# A minibinder against a Telluria DUF4431 protein

The binder covered a surface made mostly of loops on a DUF4431 domain-containing protein from the Telluria group. Two phenylalanines lay there among acidic side chains, and a helix carrying arginines bordered one side. Nothing was measured in the laboratory: all structures and effects on binding were computed.

Target sequence: MRKFMRVLIVGLFCLCTSAKSSELSDVSMVQLISNPQQYDGKPIRLIAFLNLEFEGNALYLHREDFDKSILSNAVWISLDDQQLRASRKLSKGYVLVEGIFNAKDRGHFGMFSGSIERVTRLQSWERKKK

Starting design, a 64-residue minibinder: SISVKGKSKEELKELTREFRRDSREKQIKMLVKAGLSEEEAKERVDADFKKEDPEGYLLRVYPD

Modelled complex:
């Protein structure tokens, strides 16, 4: 009796741990900045214009949004030291990004339309064969 | 163009002071361009700068 119930409790715990979502949503920057609450806490993948700078790490809808400082058309990007070192050369270019969106973190100065954290992929989208 | 490679301790401190000043100026200009007044931009930038470690950032991000 009691041993059987202990096995059931362990089984329930294992089922709970296997319910973790691993789905990535392919989104555009337009979708993200237009309705950030819809993507809050979700794993996402997008293409955007990257700027990496001291206190200025952000993804912009277009290069001109960066040039004109249209920060509401941008989201913050949180990178650790290793990621920053590895990705410095990608700055001021288009990138593919995968990470978790946080609609409540409006980045440095509180002017961005959210933040991408726990970045798992950051690579150039500036392929020369275009 | 930024690198800490081959710099003495004193050179690093001078680089850090310049970097902090130049970063502050750039961020103020960005916020003014984004529609803030110069006064508002300075307030926001200066509130954030007291949390930062620009020397550590240079060492971690620009070692080469």
């Amino acid at each position: 009796m009691r041993k059987f119930m202990r096995v059931l409790i362990v089984g329930l715990f294992c089922l709970c741990t296997s319910a973790k979502s691993s789905e990535l949503s392919d989104v555009s920057m337009v979708q993200l900045i237009s309705n950030p609450q819809q993507y809050d806490g979700k794993p996402i993948r997008l293409i955007a214009f990257l700027n990496l700078e001291f206190e200025g790490n952000a993804l912009y809808l277009h290069r001109e949004d960066f040039d004109k400082s249209i920060l509401s058309n941008a989201v913050w990007i949180s990178l650790d030291d290793q990621q920053l070192r590895a990705s410095r050369k990608l700055s001021k270019g288009y990138v593919l990004v995968e990470g978790i969106f946080n609609a409540k973190d409006r980045g440095h100065f509180g002017m961005f339309s959210g933040s991408i954290e726990r970045v798992t992929r950051l690579q150039s989208w500036e392929r020369k064969k275009k | 163009s930024i690198s800490v490679k081959g710099k003495s301790k004193e050179e690093l401190k001078e680089l850090t002071r310049e970097f902090r000043r130049d970063s502050r100026e750039k961020q103020i200009k960005m916020l003014v361009k984004a529609g803030l007044s110069e006064e508002e931009a300075k307030e926001r930038v200066d509130a954030d700068f007291k949390k930062e470690d620009p020397e550590g950032y240079l060492l971690r991000v620009y070692p080469d």

Binder helices 1 and 2 surrounded target F109, while helices 1 and 3 and the loop before helix 3 met target F54. The binder's C-terminal end lay along target D81, L84, R85 and R88. Each candidate was made from the best design so far and compared with it.

## The two phenylalanine patches

The first candidate carried K7L/D48K, and its predicted binding was far weaker than that of the starting design. Binder K7, in a loop, had made no lasting contact, whereas D48 in helix 2 had hydrogen-bonded to target H108 and rested against H108 and F109. The variant could not be placed reliably. Reversing the charge at 48 was the likelier cause, although neither replacement was tried alone.

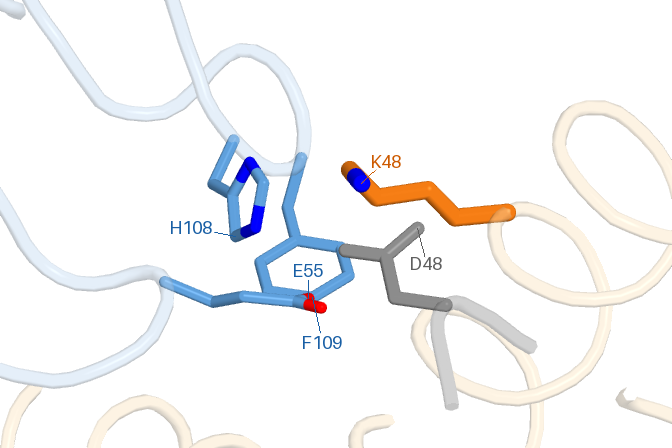
D48K beside target E55, H108 and F109, with the old side chain in gray, the new one in orange and target residues in blue. In every panel, a dashed line is a polar contact in that particular model; the discussion ignores those that don't recur across predictions.

Relative to the starting design, T16A/Q27L greatly strengthened the predicted association. Both sites were in helix 1, and position 16 stayed off the target. Q27 had hydrogen-bonded to the backbone of target F54 and touched F109; leucine gave up that bond and lay against E55 and F109. Binder Y57 reached target L84, while D48 left H108's side and approached the like-charged E55. A nonpolar side chain beside the F109 ring plausibly explained the gain, though T16A could have contributed. Both replacements were carried forward.

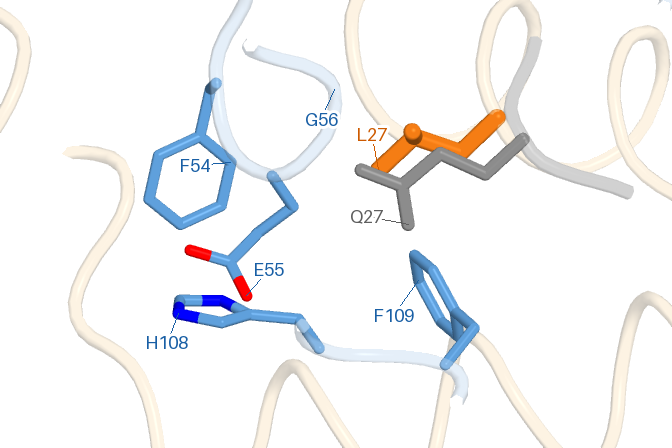
Q27L with target F54, E55, G56, H108 and F109.

Given Y57N, the binder was judged likely to bind far worse. The tyrosine in helix 3 had contacted target F54 and L84, and with asparagine no dependable binding position emerged. A small polar amide probably could not supply the ring's broad nonpolar surface.

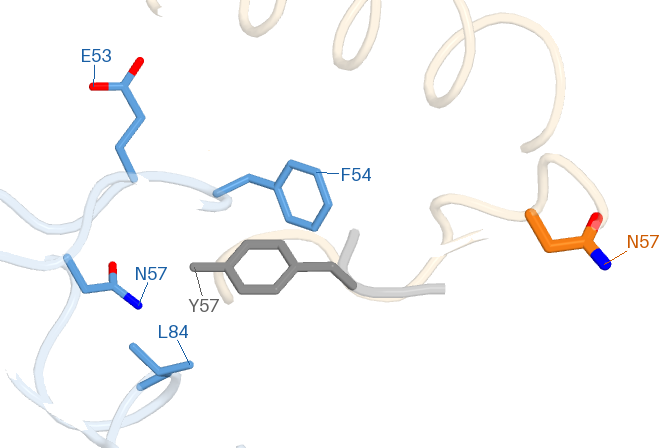
Binder Y57N, laid onto the earlier design's pose, with target E53, F54, N57 and L84.

The E52V variant was predicted to bind more strongly. Binder E52, in the loop after helix 2, had touched target F54 and E55, putting two negative charges close together. Valine kept both contacts without the charge, which presumably relieved repulsion and suited the phenyl ring. Binder S23 gained contact with target F54 and binder F49 with E55, while D48 and Y57 eased off target E55 and L84, respectively. This became the best design so far, carrying T16A/Q27L/E52V.

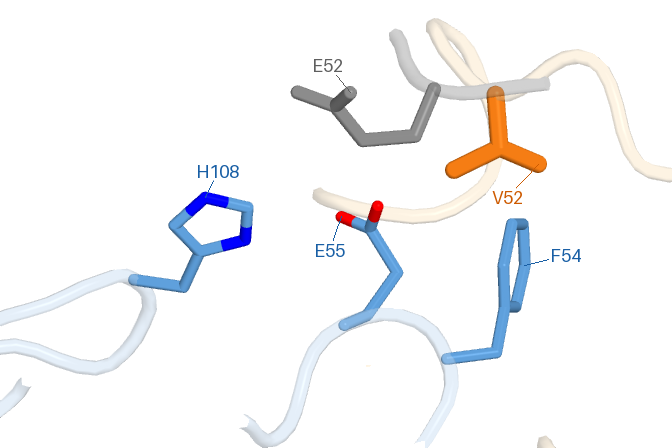
E52V with target F54, E55 and H108.

## Helix 1 and the rim

K33R/L36M was expected to leave binding about as it was. K33 in helix 1 had hydrogen-bonded to the backbone of target D67 and touched S69; arginine lay against K68 and S69 without that bond. In the following loop, methionine only grazed target M111, which leucine had contacted. These rim contacts seemed to matter little, and the pair was not kept.

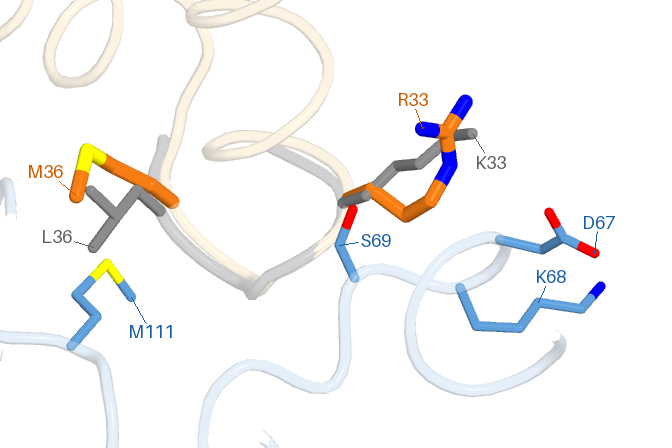
K33R/L36M with target D67, K68, S69 and M111.

With P54G/Y62L, the modelled binder held the target far less avidly. Binder P54 in helix 3 had rested on target F54, and Y62 in the tail on target R88, but both new residues made only glancing contact. Binder M30 also lost target L71, and P63 lost R85. Glycine would remove surface and loosen the backbone, and leucine lacks a flat ring to lay against arginine, so either could have been responsible.

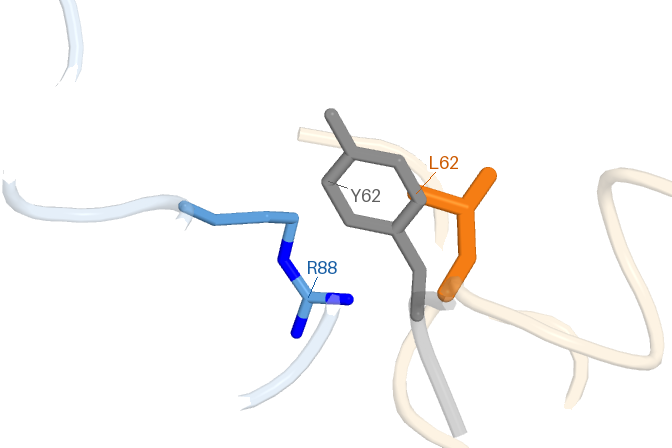
Y62L beside target R88.

For S23F, computed binding was much weaker than that of the best design so far. The serine in helix 1 had touched target F54, and phenylalanine reached both E53 and F54. Farther along the helix, however, L27 lost target E55, and M30 and K33 lost their hydrogen bonds to target S69 and D67. The ring was probably too bulky and shifted the helix.

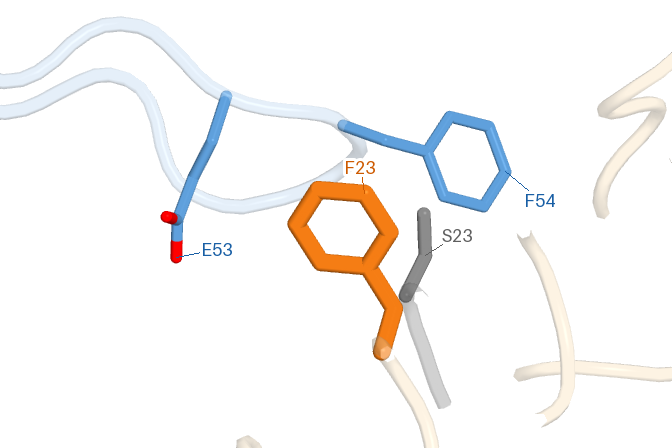
S23F with target E53 and F54.

K26P/L36Y sharply weakened the predicted association. K26 in helix 1 had formed a salt bridge with target E53, and loop residue L36 had touched M111. The variant's position on the target was uncertain. Proline would both remove the charge and disrupt the helix, making it the stronger suspect, but a poor fit of tyrosine could not be excluded.

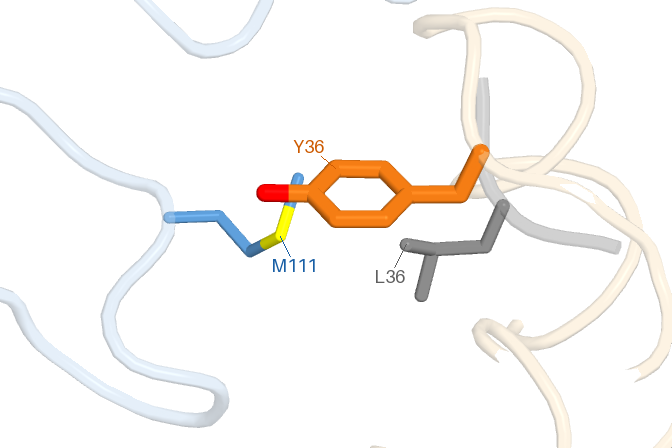
L36Y beside target M111.

With L31M, the binder was predicted to bind much as before. Leucine in helix 1 had contacted target F109; methionine did the same and also reached M111. Either nonpolar side chain apparently served, as the added contact brought no clear benefit. Leucine was retained.

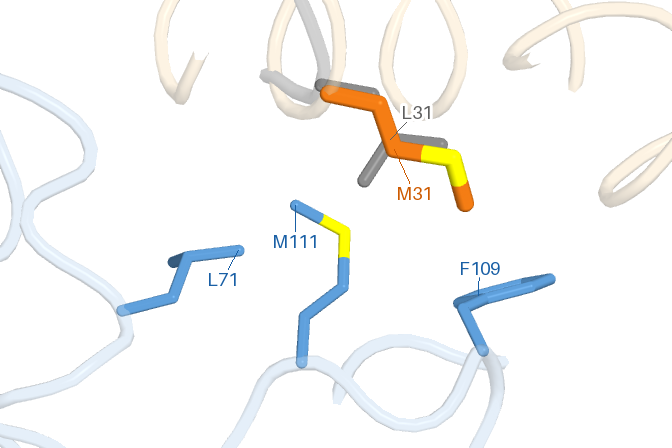
L31M with target L71, F109 and M111.

## Salt bridges and the C-terminal end

The F19L/R60E variant probably bound far less strongly, according to the prediction. F19 in helix 1 had contacted target F54, while R60 in helix 3 had formed a salt bridge with target D81 and a backbone hydrogen bond to R85. No trustworthy complex was obtained. Glutamate would face a like charge at D81 and leucine would offer F54 less surface, but the two effects could not be separated.

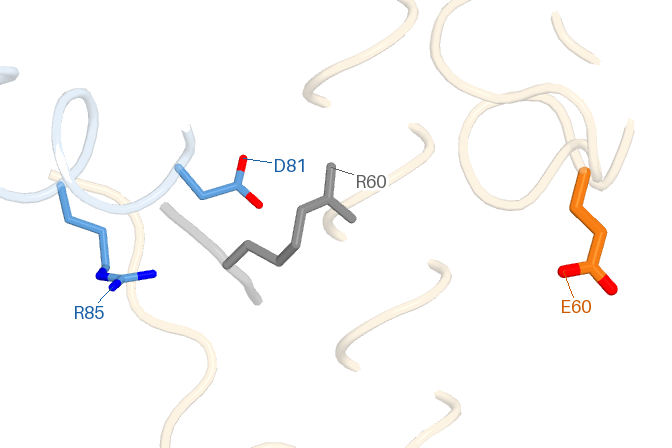
R60E, laid onto the earlier design's pose, with target D81 and R85.

K26F/L27K was expected to weaken binding severely. In helix 1, K26 had paired with target E53 and L27 had lain against E55 and F109. This variant also had no well-defined position on the target. The pair in effect swapped the charged and nonpolar sites, which probably mismatched a surface with an acid at one spot and a phenyl ring at the other.

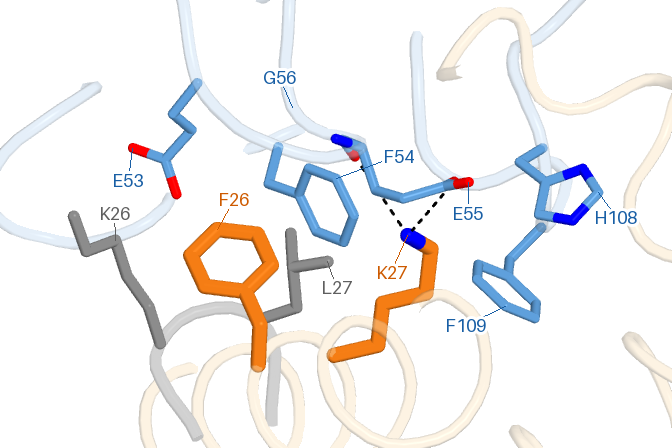
K26F/L27K with target E53, F54, E55, G56, H108 and F109.

The binder with Y62H was modelled as binding about as avidly as the best design so far. Histidine in the tail stayed against target R88, as tyrosine had, suggesting that a smaller flat ring sufficed. It was not carried forward.

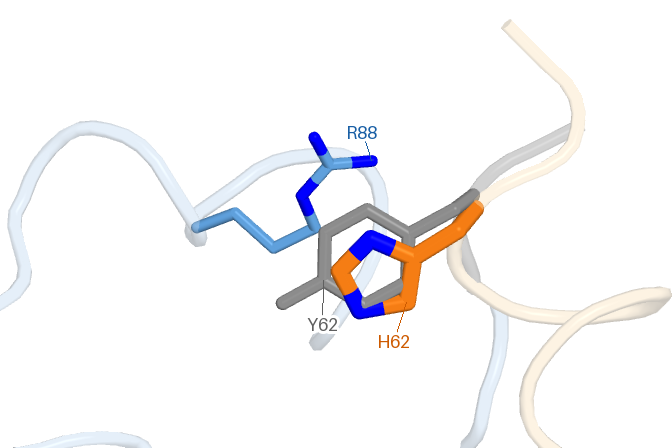
Y62H beside target R88.

K33R was assessed alone, and its predicted binding was on par with that of the best design so far. Arginine exchanged the lysine's hydrogen bond to the target D67 backbone for one to S69. The rim of helix 1 seemed to accept either long basic residue, and lysine stayed.

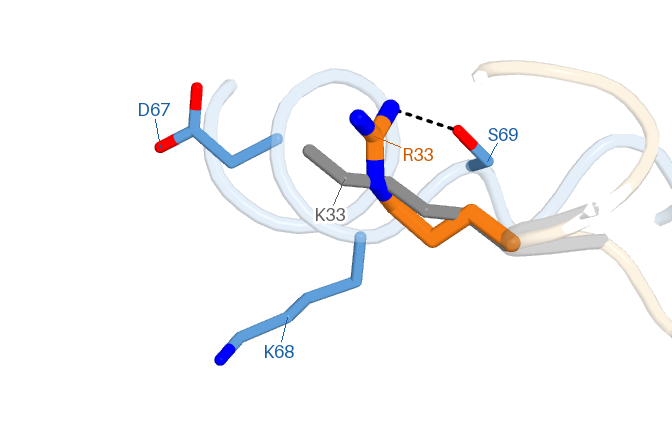
K33R with target D67, K68 and S69.

R60S/Y62H did not appreciably alter the predicted association. Serine lost the salt bridge to target D81 and the backbone bond to R85, but hydrogen-bonded to D81. Histidine touched and hydrogen-bonded to target R88, and binder V61 also reached D81. Since Y62H alone had been neutral, the salt bridge appeared dispensable when a hydrogen bond took its place. Neither replacement was adopted.

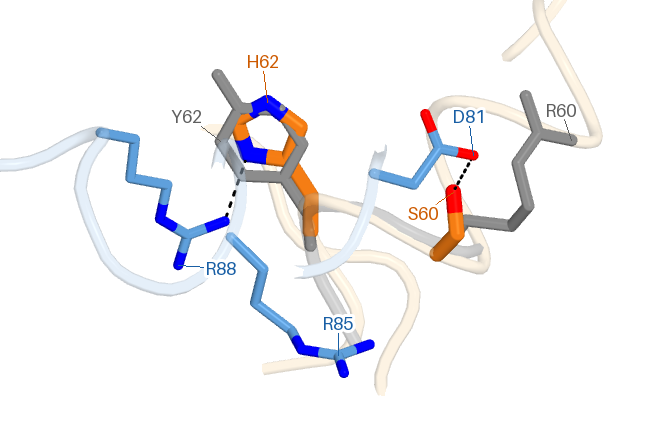
R60S/Y62H with target D81, R85 and R88.

## Around target F54

Given P54K, the binder was predicted to bind far worse. Lysine still touched target F54, as proline had, while binder M30 lost its backbone hydrogen bond to target S69 and R44 settled against F109. These changes hardly explained so large a drop. The rigid proline may have shaped helix 3, which would also fit the P54G/Y62L result.

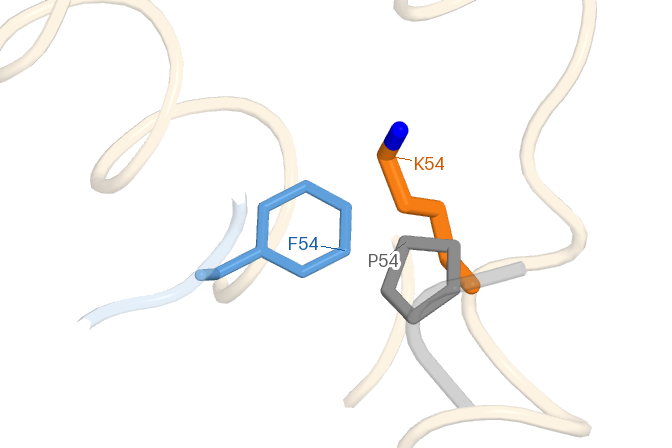
Binder P54K beside target F54.

The R24K/V52Q variant was computed to bind much less strongly. Position 24 in helix 1 had no lasting target contact with either residue. Glutamine at loop position 52 touched target F54 and E55 as valine had, but binder S23 lost F54, while R44 and Y57 gained target F109 and L84. Valine had now outperformed both glutamate and glutamine, suggesting that compact, nonpolar character mattered beyond removing charge, although R24K might have shared the blame.

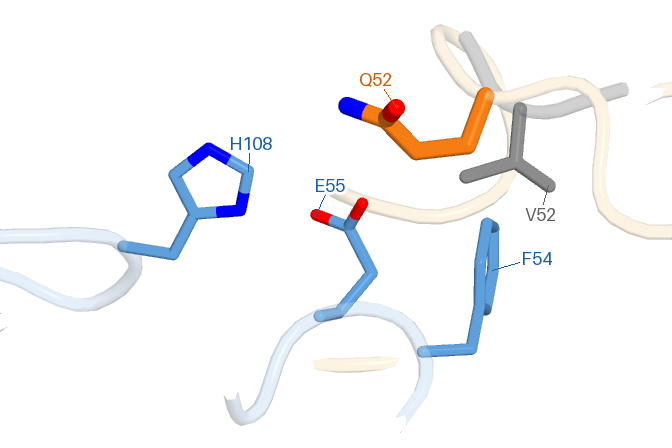
V52Q with target F54, E55 and H108.

## What the target wants

The best design overall carried T16A/Q27L/E52V. Its predicted binding was far stronger than that of the starting design, and its interface was modelled with confidence.

Final design: SISVKGKSKEELKELAREFRRDSREKLIKMLVKAGLSEEEAKERVDADFKKVDPEGYLLRVYPD

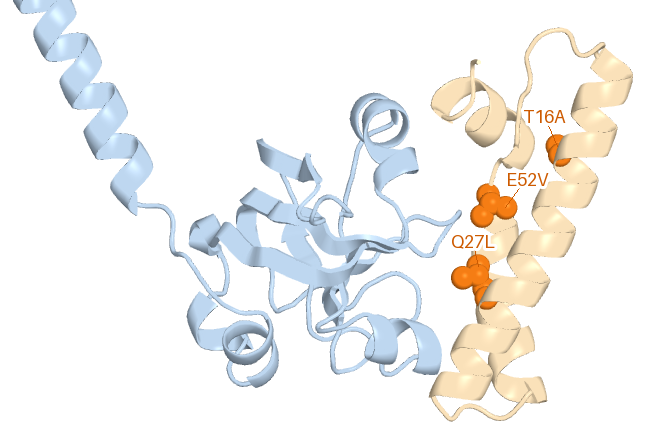
The final complex, with the target in pale blue, the binder in pale orange and the side chains that differ from the start as orange spheres.

The predictions favored nonpolar cover for both target phenylalanines. Around target F54, that meant aromatic Y57, proline at binder position 54 and compact V52, with F19 and F49 alongside and a small residue at 23. Around target F109, it meant L27, M30, V45 and either leucine or methionine at 31.

Among the binder's polar positions, the predictions supported keeping K26 opposite target E53 and D48 near H108 and F109, though both were changed only in pairs. The rim was more forgiving, accepting lysine or arginine at 33, arginine or serine at 60, and tyrosine or histidine at 62.

Single replacements argued against bulk at binder position 23, an acid at 52, lysine at 54 and a small polar residue at 57. With less certainty, paired ones argued against proline within helix 1, lysine at 27 or 48, and glutamate at 60, facing target D81.